The target was the Complex 1 LYR protein domain-containing protein from Oomycota.

Target sequence: MTGIGLRREVLALYRDVLRVAKDFPDRSIGRKLQYNARELLRLRRRESNAARIQTHLEEGRDALRVYQVLQNDPELLTAIKRKKTPIADAKK

Starting nanobody (VHH), numbered sequentially along the chain: DVQLVESGGGLVQPGGSLRLSCAASGFTFGILMPGWFRQAPGKEREFIGAIIIVFRLIFYAVSVKGRFTISRDNSKNTLYLQMNSLRPEDTAVYYCAALVASSRSSNDVEYYWGQGTLVTVSS

All structures and binding outcomes below came from computed models of the complex, not from measurements.

## Design 1: positions 58, 105 and 107

Our calculations indicated that I58->E in CDR2, with S105->T and N107->T in CDR3, favored complex formation. Where I58 had lacked a steady partner, E58 made a backbone hydrogen bond with target K83. T107 packed against target L64 instead of Q68, T105 only grazed the surface, and binder L57 gained contact with target I80. The added CDR2 contacts may have helped, though no change was tested alone. This became the working design.

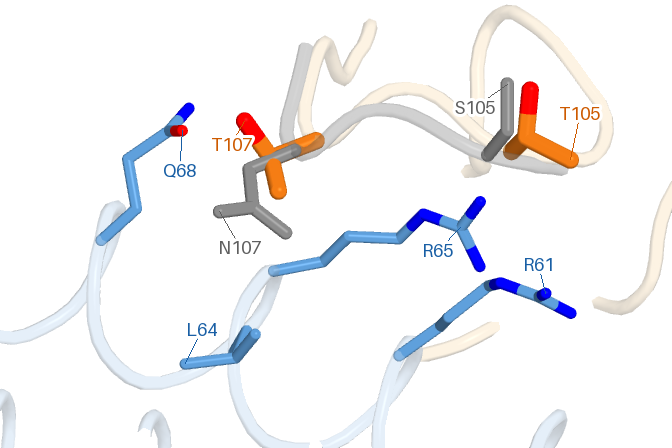
N107->T and S105->T, with old side chains in gray, new ones in orange, and target R61, L64, R65 and Q68 in blue. These views use one predicted model apiece and draw its polar contacts as dashes; the text counts only contacts that most of the models share.

## Design 2: positions 58, 101 and 103

Compared with the working design, the binder carrying E58->T, A101->L and S103->M showed a large loss of predicted affinity. It could not be placed reliably on the target. In CDR3, A101 had packed against target R65 and S103 had made a backbone hydrogen bond with it, so larger side chains may have crowded that arginine.

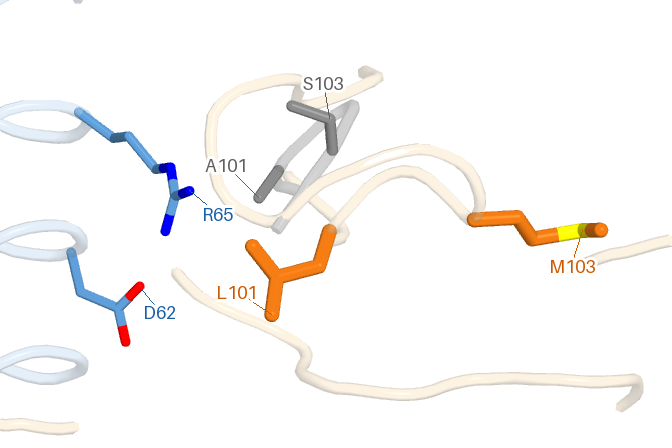
A101->L and S103->M, overlaid on the earlier pose beside target D62 and R65.

## Design 3: positions 52, 59 and 103

After I52->N, F59->Q and S103->D, predicted affinity was much lower, and no convincing complex emerged. In CDR2, I52 had rested on target V66, and F59 on target L76, A79 and I80. Polar amides probably suited these hydrophobic surfaces poorly, although the CDR3 change could also have contributed.

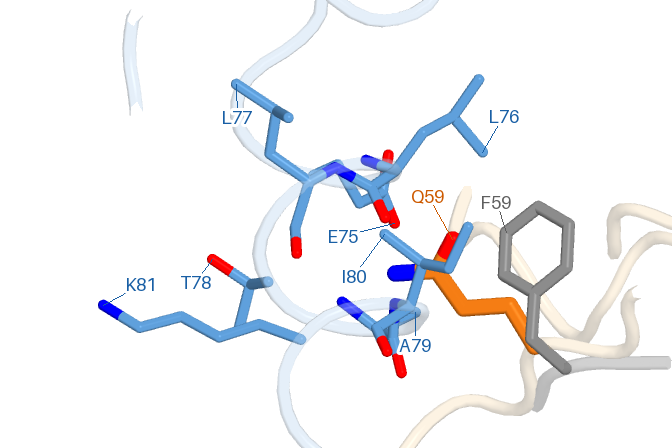
F59->Q, overlaid on the earlier pose near target L76, A79 and I80.

## Design 4: positions 55 and 57

The calculations indicated that F55->L with L57->F was roughly neutral toward complex formation. Binder position 55 traded target A63, Y67 and I87 for N36. Position 57 kept target I80 and exchanged I87 for K32 and K84. The new CDR2 contacts apparently offset the old, and the working design was retained.

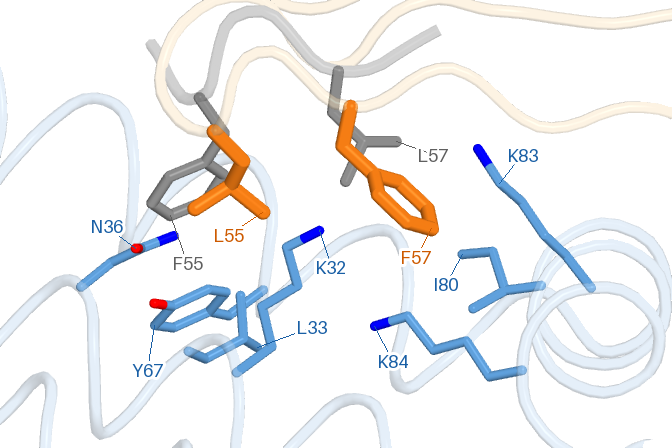
F55->L and L57->F near target K32, N36, Y67, I80 and K84.

## Design 5: positions 52 and 106

Relative to the working design, the binder with I52->W and S106->E showed a steep drop in predicted affinity. Its placement was uncertain. Tryptophan may have been too bulky for the space against target V66. Alternatively, glutamate may have disturbed the backbone hydrogen bond between binder S106 and target R65, despite its complementary charge.

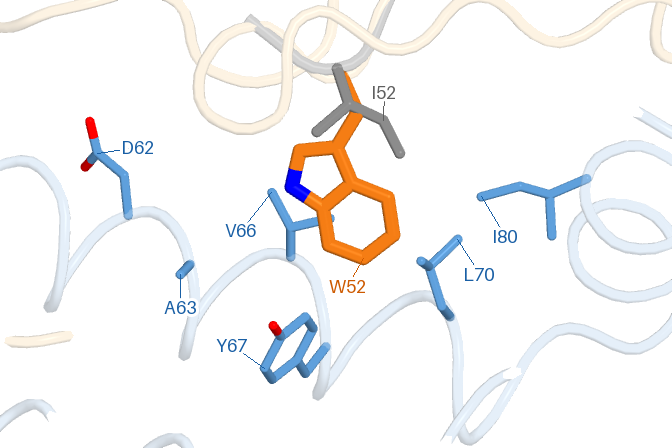
I52->W, overlaid on the earlier pose near target V66, L70 and I80.

## Design 6: positions 52, 57 and 104

After I52->Y, L57->K and R104->K, modelled affinity was far lower, with no dependable binding geometry. Another large ring replaced the isoleucine facing target V66, again suggesting crowding. A charged lysine also replaced the leucine that had lain against target I80 and I87, so the cause remained ambiguous.

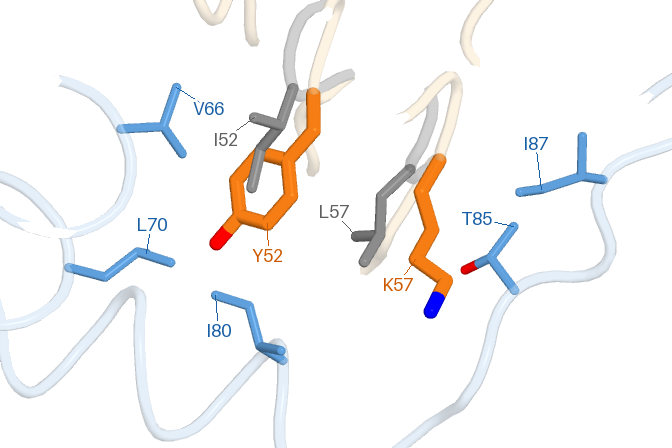
I52->Y and L57->K near target V66, L70, I80 and I87.

## Design 7: positions 105, 107 and 109

Our calculations indicated that T105->M, T107->G and V109->D strongly disfavored complex formation. The models settled on no clear arrangement. Glycine removed the side chain that had met target L64 and may have loosened CDR3. Aspartate could in principle pair with target R65, but perhaps could not replace valine's packing against it.

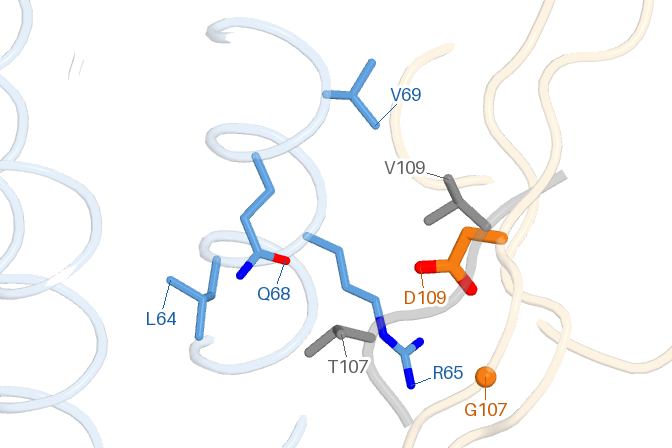
V109->D and T107->G near target L64, R65, Q68 and V69.

## Design 8: positions 57 and 107

Against the working design, the binder carrying L57->T and T107->N showed essentially no change in predicted affinity. T57 gave up packing on target I80 and I87 for a hydrogen bond to K83. N107 left target L64 and hydrogen bonded to D16 and R61. Polar groups must shed water to form such bonds, which may explain the even trade. Neither change was kept.

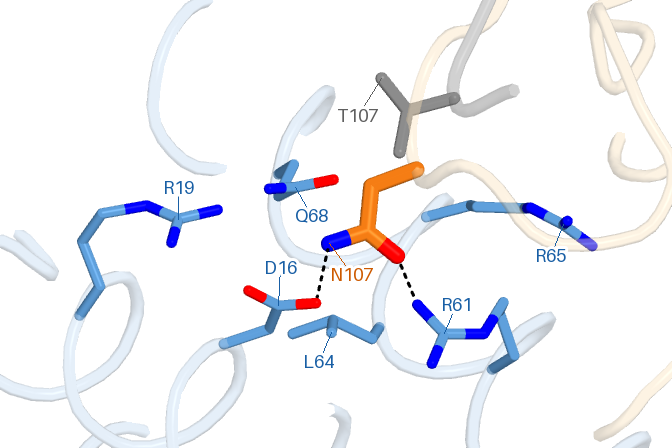
T107->N near target D16, R61, L64 and Q68.

## Design 9: positions 59, 104 and 107

After F59->V, R104->Y and T107->Q, predicted affinity was lower. V59 retained target I80 but lost L76 and A79, while binder framework residue F47 lost its hold on target E75. Y104 added contacts with target Q54 and E58, and Q107 hydrogen bonded to target Q68. These additions apparently could not make up for the thinner hydrophobic packing.

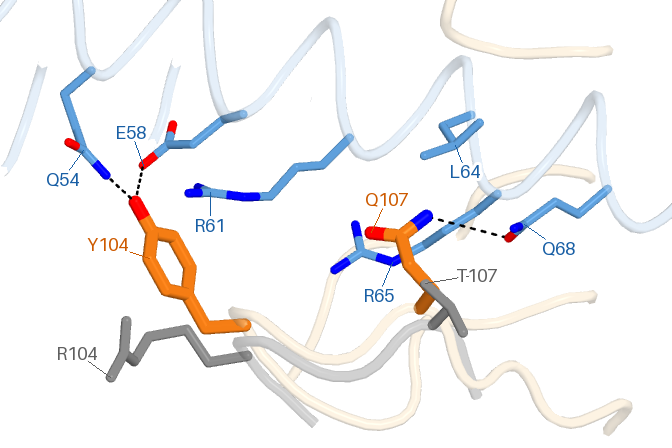
R104->Y and T107->Q near target Q54, E58, L64 and Q68.

## Design 10: positions 57, 109 and 111

The calculations indicated that L57->T, V109->T and Y111->W together favored complex formation. T57 left target I80 and I87 and only brushed K83. T109 packed against target R65 as valine had, and W111, like the tyrosine, hardly reached target V69 and L76. The contacts did not explain the gain. This became the working design.

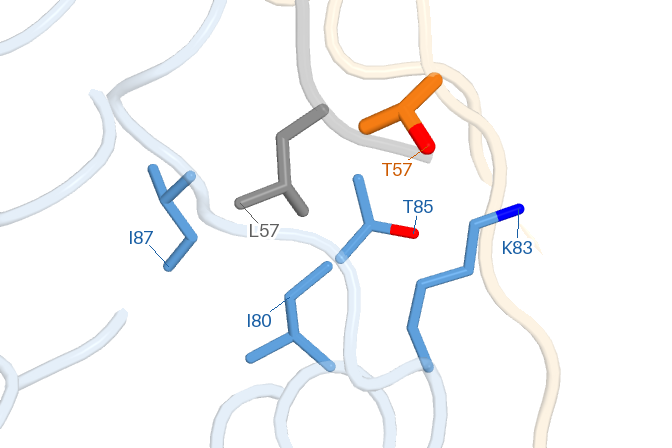
L57->T near target I80, K83, T85 and I87.

## Design 11: positions 32, 58 and 59

Compared with the new working design, the binder carrying L32->W, E58->Q and F59->L showed a large loss of predicted affinity. No reliable complex was obtained. Tryptophan may have overfilled the CDR1 site against target D62 and R65, while leucine at 59 offered less surface to target L76, A79 and I80.

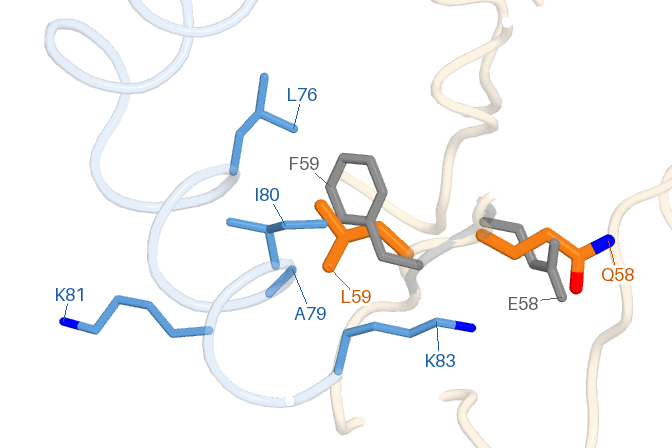
F59->L and E58->Q, overlaid on the earlier pose near target L76, A79, I80 and K83.

## Design 12: positions 52 and 59

After I52->V and F59->Y, predicted affinity was about the same. V52 kept target V66 but lost I80, and Y59 kept target A79 and I80 while exchanging L76 for K83. Preserving a branched aliphatic residue and an aromatic ring seemed sufficient here. The working design stayed unchanged.

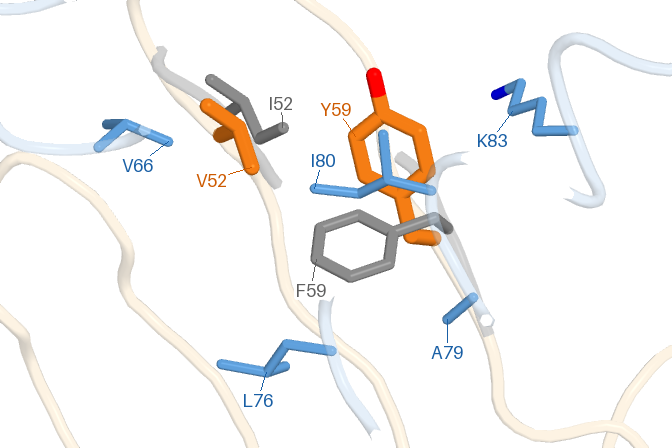
F59->Y and I52->V near target V66, L76, A79, I80 and K83.

## Design 13: positions 32, 55 and 104

Our calculations indicated that L32->Y, F55->L and R104->E strongly disfavored complex formation. The binder had no well-defined position. Leucine at 55 had been tolerated in design 4, so suspicion fell on the other changes. Tyrosine may have crowded target D62 and R65, or glutamate may have unsettled CDR3, even though it removed a positive charge near target R61.

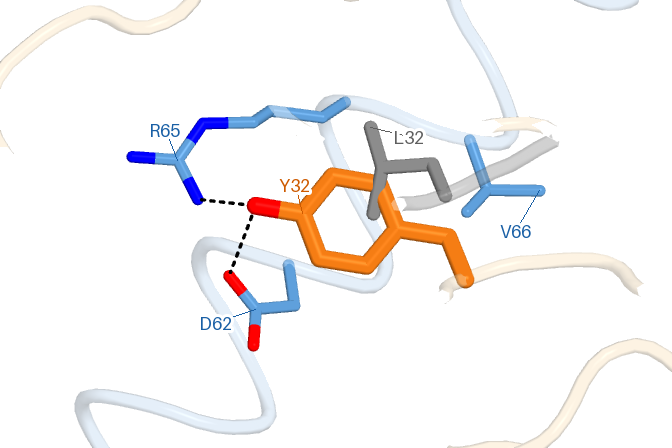
L32->Y near target D62, R65 and V66.

## Design 14: positions 32, 55 and 111

Relative to the working design, the binder with L32->Q, F55->L and W111->I showed no clear change in predicted affinity. Q32 preserved leucine's packing against target D62 and R65 and added a hydrogen bond to D62. This may have balanced the loss of target A63, Y67 and K91 from binder position 55, which kept only I87. I111 gave up merely glancing contacts. These changes were not carried forward.

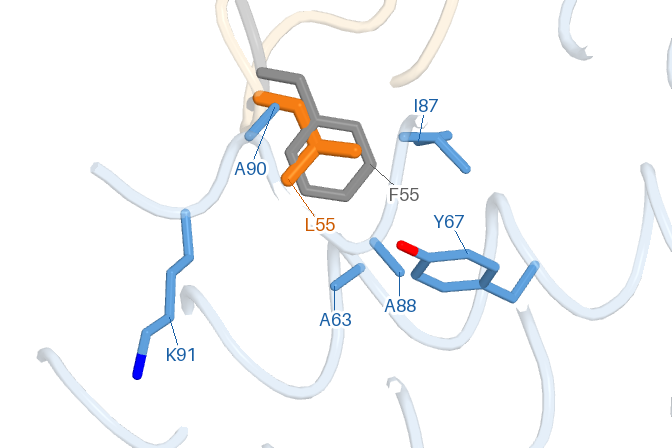
F55->L near target A63, Y67, I87 and K91.

## Design 15: positions 55 and 103

After F55->H and S103->W, computed affinity was much lower, and the binder shifted on the target. H55 met target N36 and L40 and hydrogen bonded to Y67, but W103 lost serine's backbone hydrogen bond with target R65. Binder F47 and V54 also lost target E75 and D62, respectively. As in design 2, bulk at 103 was a plausible but unisolated cause.

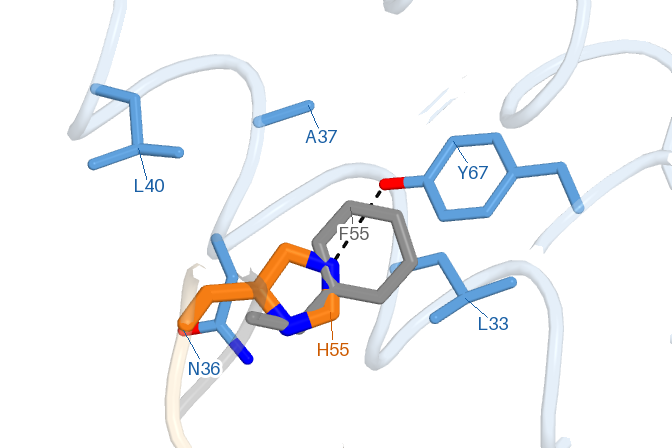
F55->H near target N36, L40 and Y67, with the old binder overlaid on the new pose.

## Design 16: positions 54 and 99

The calculations indicated that V54->R with L99->F strongly disfavored complex formation. They yielded no trustworthy arrangement. V54 had sat against target E59, D62 and A63, where arginine offered a matching charge but may have been too long. In CDR3, phenylalanine may likewise have fitted target V69 less well than leucine.

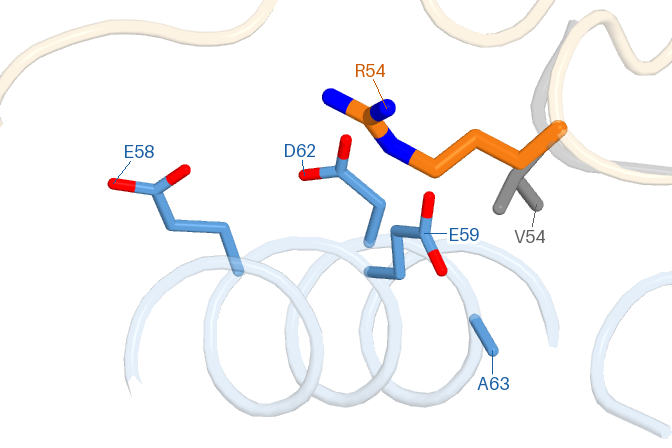
V54->R, overlaid on the earlier pose near target E59, D62 and A63.

## Design 17: positions 55 and 107

Compared with the working design, the binder carrying F55->E and T107->N showed a gain in predicted affinity. E55 gave up target A63, I87 and K91, but stayed against Y67 and formed a salt bridge with K32. N107 kept only light contacts where threonine had packed against target L64 and hydrogen bonded to Q68. Binder M33 also reached target L70. The salt bridge was the likeliest contributor, although the changes were not separated. This became the working design.

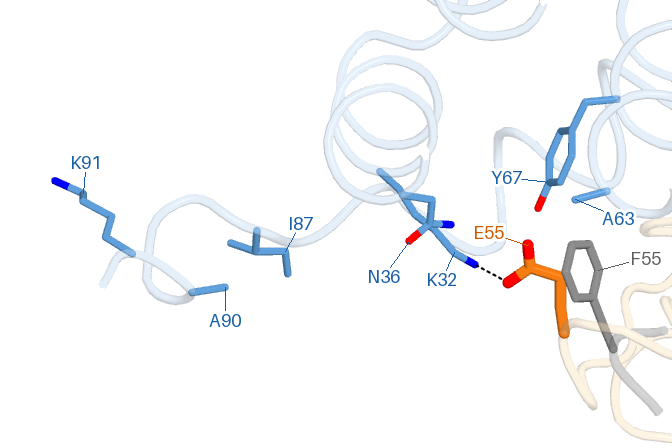
F55->E near target K32, A63, Y67, I87 and K91.

## Design 18: positions 32, 33 and 55

After L32->G, M33->D and E55->Y, predicted affinity was far lower, and the binding mode was unresolved. Glycine removed the side chain facing target D62 and R65, aspartate put a charge where methionine had met target V66 and L70, and tyrosine could not form a salt bridge with target K32. Any of these could have hurt.

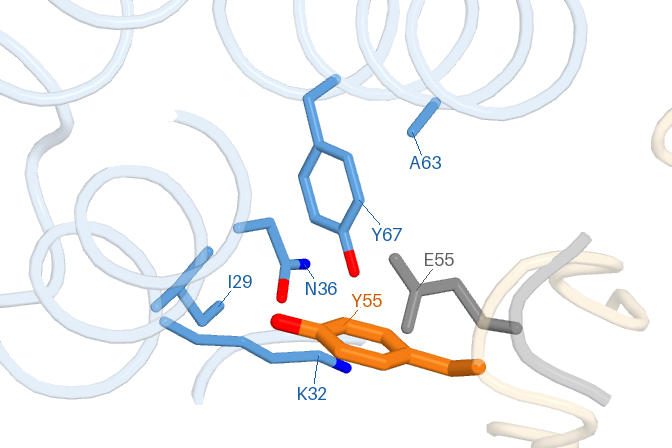
E55->Y, overlaid on the earlier pose near target K32, N36 and Y67.

## Design 19: positions 55, 57 and 105

Our calculations indicated that E55->L, T57->F and T105->R disfavored complex formation. L55 still touched target Y67 but lost the salt bridge to K32, and R105 lost threonine's backbone hydrogen bond with target R61. Added packing, from F57 on target I80 and T109 on target V69, apparently did not compensate.

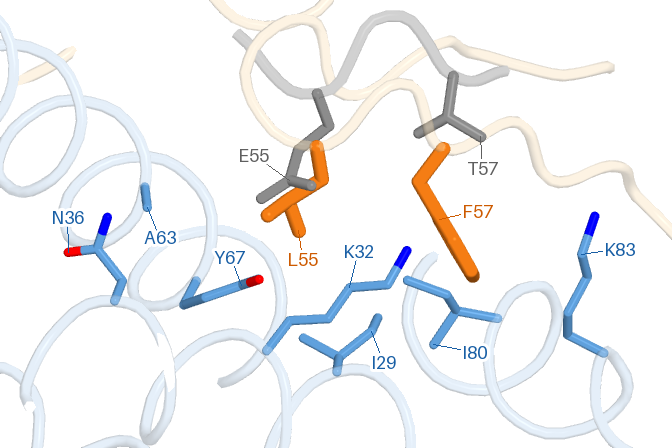
E55->L and T57->F near target K32, Y67, I80 and K83.

## What the predictions favored

Design 17 ranked best overall and far above the start in predicted binding, with an interface modelled at moderate confidence. It carried F55->E, L57->T, I58->E, S105->T, V109->T and Y111->W, with position 107 back to asparagine.

Its sequence was: DVQLVESGGGLVQPGGSLRLSCAASGFTFGILMPGWFRQAPGKEREFIGAIIIVERTEFYAVSVKGRFTISRDNSKNTLYLQMNSLRPEDTAVYYCAALVASSRTSNDTEWYWGQGTLVTVSS

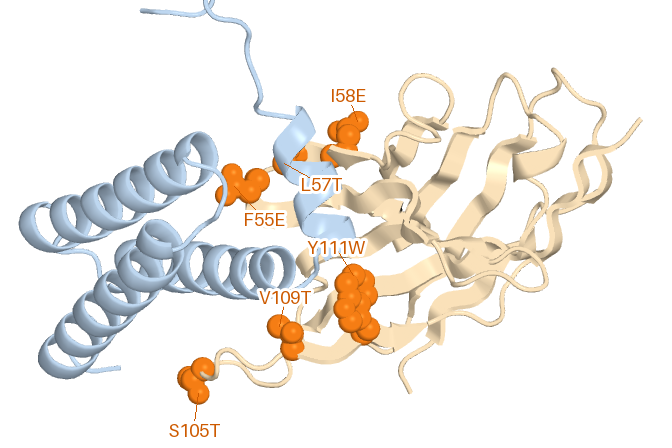
The whole final complex, with the target in pale blue, the binder in pale orange, and side chains differing from the start as orange spheres.

Because changes always came in groups, the preferences at single positions remained inferences. The predictions favored hydrophobic cover for target V66, V69, L70, L76, A79 and I80. The binder supplied it through M33, F47, L99, a branched isoleucine or valine at 52, and an aromatic phenylalanine or tyrosine at 59.

Target R65 was the other center of the interface. It made backbone hydrogen bonds with binder S103, R104 and S106 and packed against L32, A101 and T109. The models favored small residues at 101, 103 and 106, a medium-sized leucine or glutamine at 32, and a compact valine at 54. At 55 they favored glutamate, which could pair with target K32 while lying against Y67. Binder positions 57, 107 and 111 accepted more variety.

The predictions argued against bulky replacements at binder positions 32, 52, 54, 101 and 103, loss of the ring at 59, and polar or charged replacements for the hydrophobic side chains at 33 and 52.